# Editing a minibinder against biotin carboxyl carrier protein

The target, the biotin carboxyl carrier protein of bacterial acetyl-CoA carboxylase: MNLKEIKELIKVFNSSDLNKLKIEDGDFGLTLEKGGVVVATAPVQASAPAPQAAAPAPAAEAPAADEKRIPDNAVHVTSPMVGTFYRAPSPDSPPFVNVGDTVRKGQTLCILEAMKIMNELEAEFDCKILDILVEDGQPVEYDMPLFLVEKV

The starting binder, a helical protein of 69 residues: SALEAQMEPFAMHVWMLENQLGYLNRLRAARDAGSRRTQRRIAAAERNVRDKEAYLRELFRILKAMMAQ

Here is the predicted structure of the unmutated complex.
């Protein structure tokens, strides 16, 4: 393995949420650890059980909407396939769309990954994103609602 | 290079595994984690994680073989 490739692997690992990546295959092993301070050689540094709750983000309570304000032209964008949902094309890229965005027909909304092949889902009409109904890494099924949109 | 071309899919799938683990962890921490609906979602997410992990092991084995040449 040359140094450039090791640097690329470390860069990917550092941009990830993984705290540790360990790969062993015969007489070759690769261990990556995030956190810097974990050079402490006591590997029983199990993450303390349950890190305590960060202060909850202020959640606007929305139960007071007695009347449904879903526009009459609101529709679901559904999945055309079984796969896994991702909002962005790569770890270094922003999401394709956010709630409140207006998109044009043909604009990519998300990635649906199946059998290690990534498929872009495009908007079929001009619309505004009202809500995103699924999460990154969530398995989705055929016809599962992914987005709530308002046709424009 | 061929090695660089193999590293990019590896990096992408590591990121995908992180997202899948994040989703799984949120399901397990959910207040309704004991419900049948949430348990089915947990099982599906666990399968996705195992499949992605197995795929990453195969990609790593390929990288190791390329380095040995």
């Amino acid at each position: 393995m040359n140094l450039k490739e090791i640097k690329e692997l470390i860069k990917v690992f550092n941009s990830s949420d993984l705290n540790k990546l360990k790969i062993e295959d015969g007489d070759f092993g690769l261990t990556l650890e995030k956190g810097g301070v974990v050079v402490a050689t006591a590997p029983v540094q199990a993450s303390a059980p349950a890190p305590q709750a960060a202060a909850p983000a202020p959640a606007a309570e929305a139960p007071a909407a007695d009347e449904k304000r879903i526009p009459d032209n609101a529709v679901h964008v559904t999945s055309p396939m079984v796969g896994t949902f991702y909002r962005a094309p790569s770890p270094d890229s922003p999401p394709f769309v956010n709630v409140g965005d207006t998109v044009r027909k043909g604009q990519t909304l998300c990635i649906l990954e199946a059998m290690k092949i990534m498929n872009e889902l495009e908007a079929e009409f001009d619309c505004k994103i009202l809500d995103i109904l699924v999460e990154d890494g969530q398995p989705v099924e055929y016809d599962m609602p992914l987005f709530l949109v308002e046709k424009v | 290079s061929a090695l660089e071309a193999q590293m990019e899919p590896f990096a992408m799938h590591v990121w995908m595994l992180e997202n899948q683990l994040g989703y799984l962890n949120r399901l397990r921490a959910a207040r309704d984690a004991g419900s049948r609906r949430t348990q089915r979602r947990i099982a599906a997410a666990e399968r996705n994680v195992r499949d992605k992990e197995a795929y990453l092991r195969e990609l790593f084995r390929i990288l190791k073989a390329m380095m040995a040449q």

The binder lies across target strand residues Thr84, Tyr86, Glu113, Met118 and Gly137 to Pro139, and the loops carrying Ala88 to Pro91, Lys116, Glu135 and Asp136. It also meets the target's N-terminal region. All structures and binding changes here are computed, not measured.

Each variant is built on the current lead, initially the starting binder, and compared with it. Edits always name binder residues.

## 1. Glu18Asn

Glu18, in the binder's first helix, only grazes target Ser15. Predicted binding after Glu18Asn is about unchanged, and the edit is set aside. Asn18 finds no lasting partner, so the original negative charge probably contributes little.

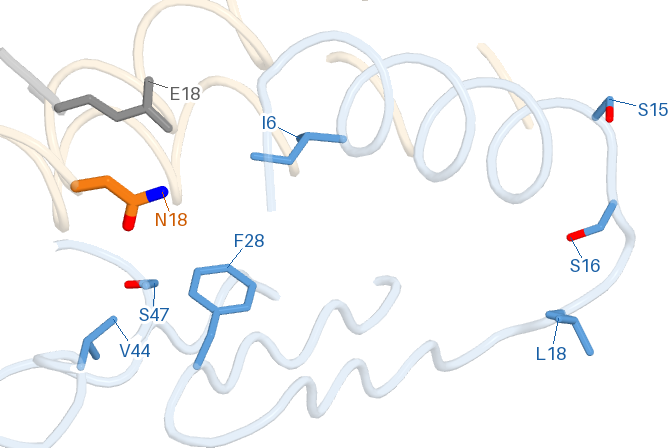
Glu18Asn near target Ser15, Ser16 and Leu18, with the old side chain gray, the new one orange and target residues blue. Only one of the repeated predictions is pictured each time, with dashes for its possible hydrogen bonds; the text goes by what most predictions agree on, which may be fewer bonds.

## 2. Glu18Leu

The same glutamate, with its faint touch on target Ser15, becomes hydrophobic. The takeaway for Glu18Leu is that modelled binding holds roughly steady, so the lead stays. The binder repositions, but Leu18 makes no stable contact, which suggests it has no surface to bury itself against.

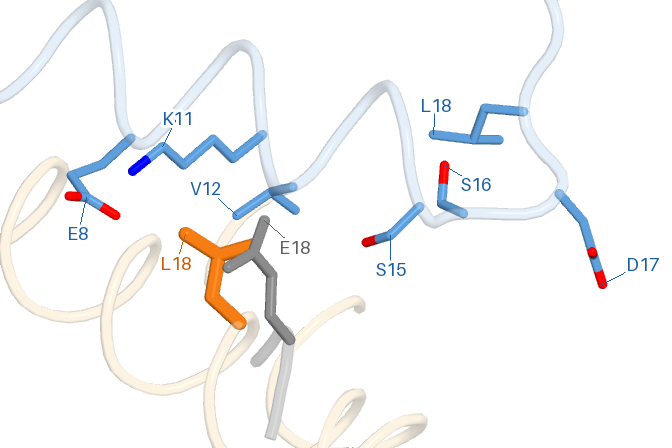
Glu18Leu near target Val12, Ser15 and Leu18.

## 3. Asn19Leu

Asn19, in the first helix, rests against target Tyr86 and Asp136. Predicted binding for the Asn19Leu variant is stronger, and it becomes the current lead.

Leu19 keeps both neighbors, and its nonpolar side chain probably suits the tyrosine ring better than an amide does. As the binder resettles, its Met7 reaches target Val12 and its Phe10 and Val14 reach target Leu21, while its Met16 leaves target Glu113.

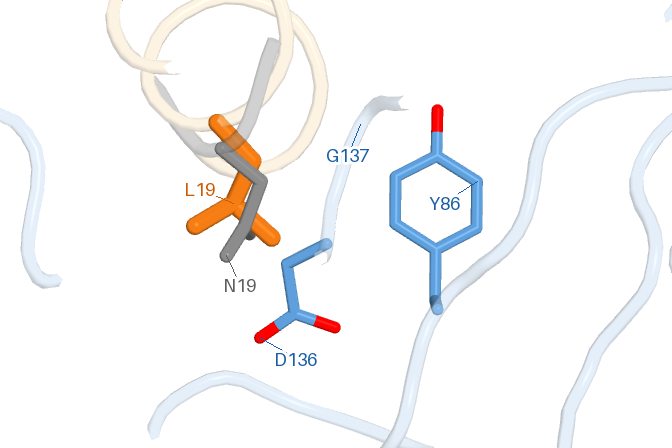
Asn19Leu with target Tyr86, Asp136 and Gly137.

## 4. Glu18Gln and Leu19Phe

In the current lead, Glu18 has no regular partner and Leu19 touches target Tyr86 and Asp136. Together, these edits are predicted to make binding far weaker, and both are dropped.

Gln18 stays free, while Phe19 keeps Asp136 but loses Tyr86. Since position 18 tolerates other changes, the likelier culprit is a ring too bulky for position 19.

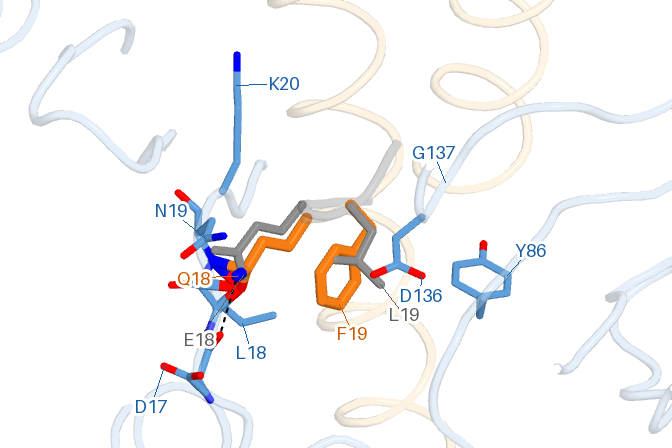
Glu18Gln and Leu19Phe with target Asp17, Leu18, Tyr86 and Asp136.

## 5. Lys52Tyr

Lys52, in the second helix, forms a salt bridge with target Glu113. Computed binding after Lys52Tyr is greatly reduced, and the lysine stays. The complex cannot be placed reliably, so the new contacts are unknown. Replacing a flexible, positive partner for the glutamate with a neutral ring is a plausible cause.

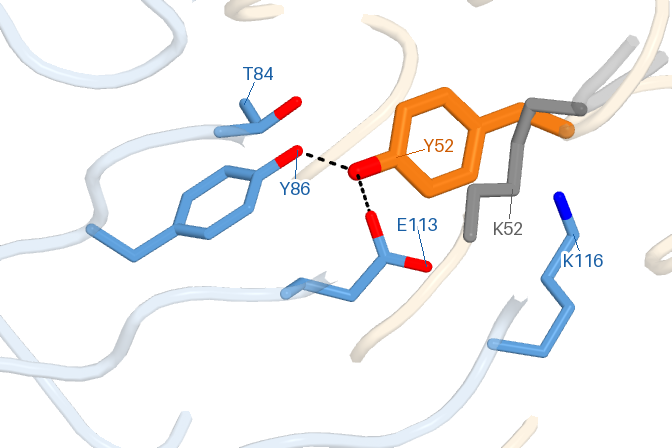
Lys52Tyr with target Thr84, Tyr86, Glu113 and Lys116.

## 6. Trp15Gln and Glu18Asn

Trp15, in the first helix, covers the target loop from Ala88 to Pro91, while Glu18 is unengaged. With this pair, predicted binding deteriorates sharply, and neither edit is kept.

Gln15 holds only Pro91. Asn18 now touches target Ser16 and hydrogen-bonds to the backbone of target Asp17. Glu18Asn alone is neutral in the starting binder, so suspicion falls on losing the broad indole ring, a natural match for prolines.

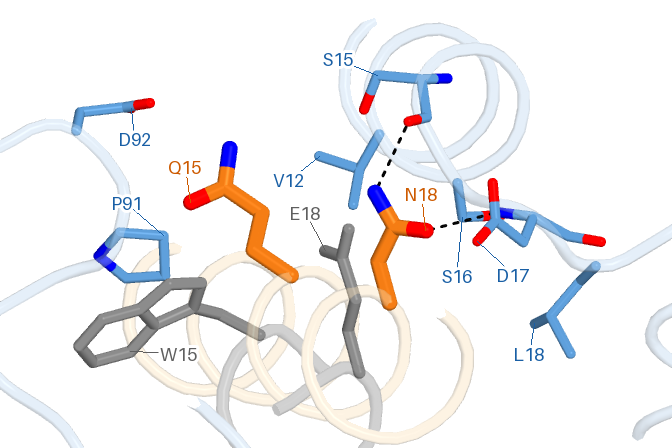
Trp15Gln and Glu18Asn with target Ser16, Asp17 and Pro91.

## 7. Gln20Ile and Asp51Pro

Gln20, in the first helix, hydrogen-bonds to target Tyr86 and touches Gly137. Asp51, in the second, brushes target Lys116. Modelled binding for this variant is far below the current lead's, so it is discarded.

Ile20 sits against target Thr84 and Gly137 but cannot supply the hydrogen bond. Pro51 has no lasting contact and may distort its helix. Either edit could account for the drop.

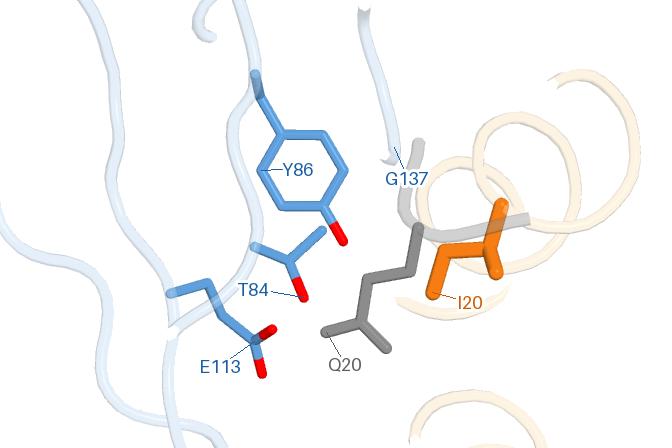
Gln20Ile with target Thr84, Tyr86 and Gly137.

## 8. Asn48Gln

Asn48, in the second helix, hydrogen-bonds to target Thr84 and leans on Pro139. Asn48Gln makes little difference to predicted binding and is not adopted.

The longer amide keeps both interactions and adds a hydrogen bond to the backbone of target Gly137. Several contacts with the target's N-terminal region disappear as the binder moves, perhaps offsetting that gain.

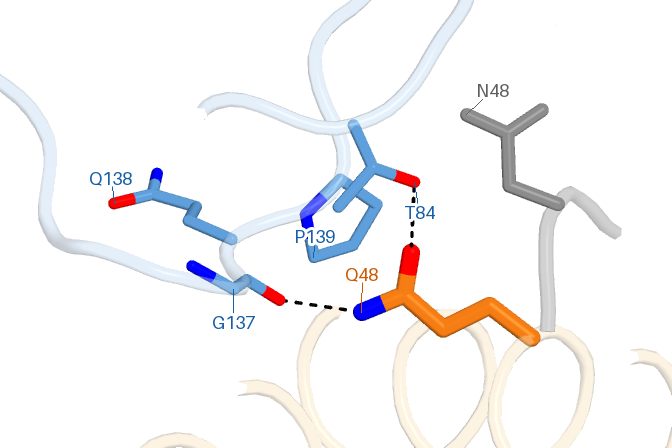
Asn48Gln with target Thr84, Gly137 and Pro139.

## 9. Gln20Val and Arg57Val

Gln20 bonds to target Tyr86 and touches Gly137. Arg57, in the second helix, hydrogen-bonds to the backbone of target Glu24 and touches Asp25. Predicted binding after these edits is much reduced, and the lead stands.

Val20 retains only Gly137, and Val57 has no regular partner. Both hydrogen bonds are gone, and valine favors helices less than either original residue, so the cause cannot be pinned on one edit.

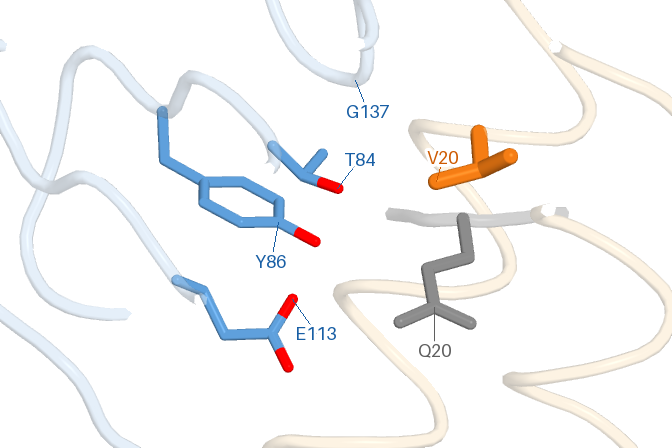
Gln20Val with target Thr84, Tyr86 and Gly137.

## 10. Met16Val and Lys64Glu

Met16, in the first helix, lies against target Tyr86 and Met118. Lys64, late in the second, touches target Met1. Here computed binding falls steeply, and both edits are left behind.

Val16 keeps Tyr86 but seems too short to reach Met118, while Glu64 makes no stable contact. Lost packing, the charge reversal or both may be responsible.

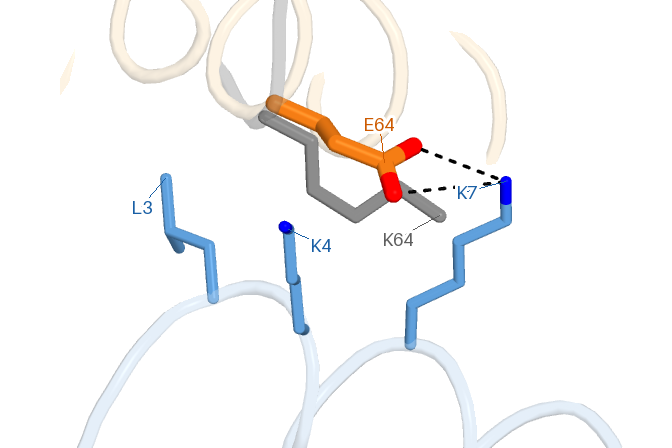
Lys64Glu near target Leu3, Lys4 and Lys7, with the old binder overlaid on the new pose.

## 11. Tyr23Gln

Tyr23, in the first helix, spreads over target Glu135, Gly137, Gln138 and Pro139. Predicted binding for the Tyr23Gln variant is weaker, so the tyrosine stays. Gln23 keeps Gly137 and Gln138 but loses the outer residues, suggesting that a broad ring covers this stretch better than a narrow amide.

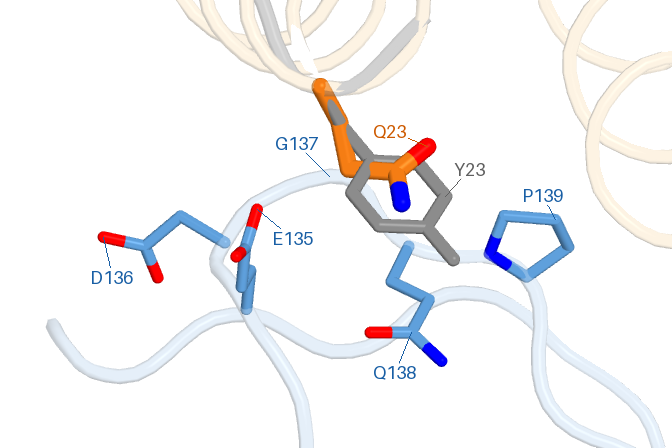
Tyr23Gln with target Glu135 to Pro139, with the old binder overlaid on the new pose.

## 12. Ala44Glu and Arg61Ser

In the second helix, Ala44 touches target Pro139 and Arg61 has no steady partner. The pair leaves modelled binding about where it was and is not carried forward.

Glu44 gives up the proline and sits near the like charge of target Glu141, while Ser61 stays free. The contacts do not explain why this apparently unfavorable exchange is tolerated.

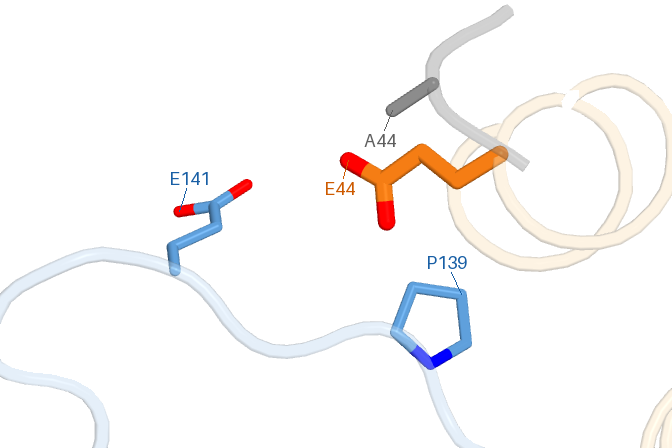
Ala44Glu with target Pro139 and Glu141.

## 13. Glu18Asn and Gln20Gly

Glu18 is unengaged, while Gln20 bonds to target Tyr86 and touches Gly137. Predicted binding after these edits is reduced, and neither is kept.

Asn18 meets target Leu18, and Gly20 only skims Gly137. The Tyr86 bond is again missing, a likely cost alongside glycine's flexibility. The drop is smaller than in the other position 20 variants, perhaps because binder Tyr23 gains a hydrogen bond to target Gln138, though the accompanying edits also differ.

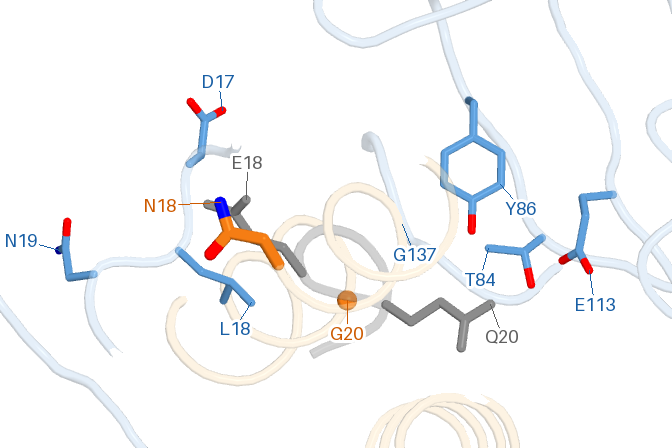
Glu18Asn and Gln20Gly with target Leu18, Tyr86 and Gly137.

## 14. Trp15Tyr and Met67His

Trp15 spans target Ala88 to Pro91, and Met67, near the binder's C-terminus, grazes target Glu5. With this pair, computed binding deteriorates, and the lead is retained.

Tyr15 holds Ser90 and Pro91 but loses Ala88 and Pro89, while His67 meets target Val12. As with glutamine, a smaller residue at position 15 covers less of the loop. That may explain the decline, although His67 could contribute.

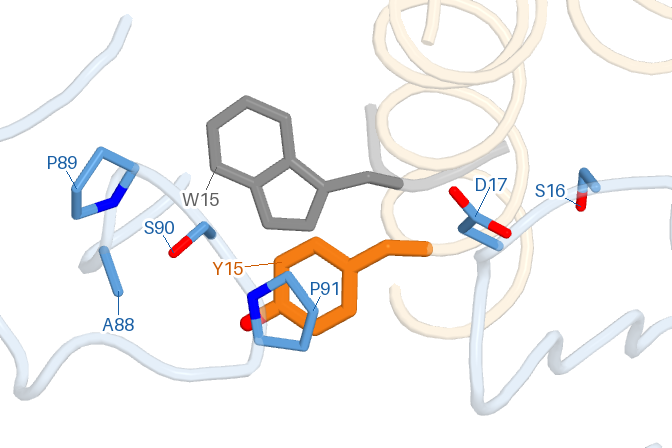
Trp15Tyr with target Ala88, Pro89, Ser90 and Pro91.

## 15. Leu17Ile and Phe60Asn

Leu17, in the first helix, has no lasting target contact. Phe60, in the second, nestles among target Leu9, Ile23, Phe28 and Leu30. Predicted binding for this variant is below the current lead's, so it is set aside.

Neither new residue engages the target steadily. Removing an aromatic ring from a hydrophobic cluster is the more obvious cost, though the edits are not tested separately.

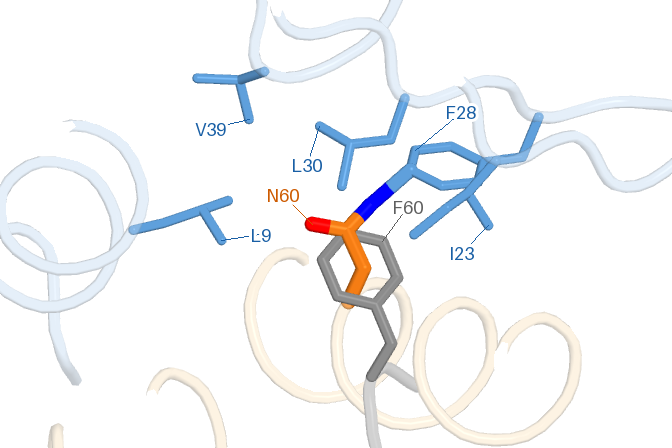
Phe60Asn with target Leu9, Ile23, Phe28 and Leu30.

## 16. Pro9Asn and Leu19Ile

Pro9, early in the first helix, has no regular target partner, and Leu19 touches target Tyr86 and Asp136. Together, the edits are predicted to strengthen binding, and this variant becomes the current lead.

Asn9 stays free, and Ile19 keeps the leucine's neighbors. The binder adjusts, and its Arg26 gains a hydrogen bond to the backbone of target Asp136, although some contacts elsewhere lapse. Removing proline may regularize the helix, or isoleucine may fit better, but neither edit can be credited alone.

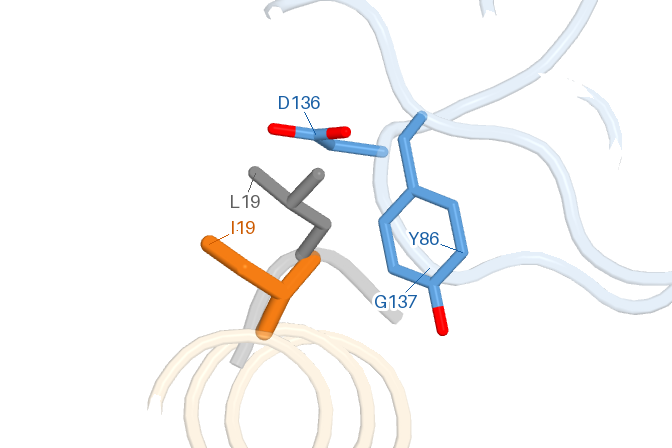
Leu19Ile with target Tyr86, Asp136 and Gly137.

## The resulting design

The best design overall: SALEAQMENFAMHVWMLEIQLGYLNRLRAARDAGSRRTQRRIAAAERNVRDKEAYLRELFRILKAMMAQ

It differs from the start by Pro9Asn and Asn19Ile, the latter reached through leucine. Its predicted binding is far stronger than the starting binder's, and its interface is modelled with confidence.

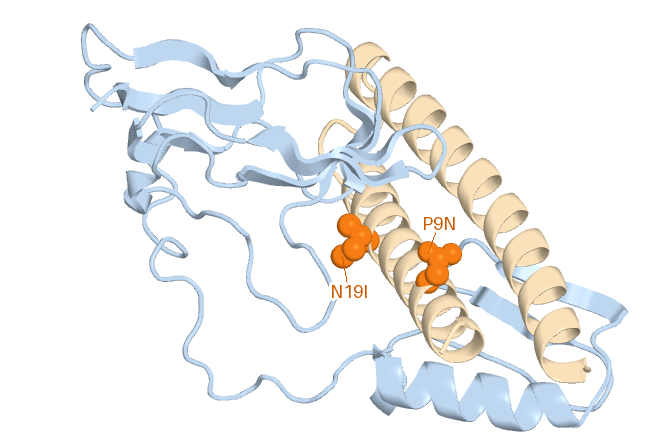
The whole final complex, with the target pale blue, the binder pale orange and the side chains that differ from the start as orange spheres.

## What this target wants from a binder

The predictions favor a binder that surrounds target Tyr86 with leucine or isoleucine at position 19, a long hydrophobic methionine at 16 and a hydrogen-bonding glutamine at 20. On either side, they favor broad rings: binder Trp15 over the target's Ala88 to Pro91 loop, and binder Tyr23 over its Glu135 to Pro139 stretch. Support for positions 15, 16 and 20 comes only from paired edits.

Among polar contacts, they favor a positive residue at binder position 52 for target Glu113 and either amide at 48 for target Thr84. Binder Arg26 also pairs with target Glu135, though it is never varied. A hydrophobic residue at binder position 60 appears useful, but its partners in the target's N-terminal region change between models and are less certain.

The predictions argue against shrinking the rings at binder positions 15 and 23, removing the charge at 52 or giving up the hydrogen bond at 20. They probably also disfavor phenylalanine at 19 and proline within a helix. Positions 18, 44 and 61 appear tolerant but show no predicted gain.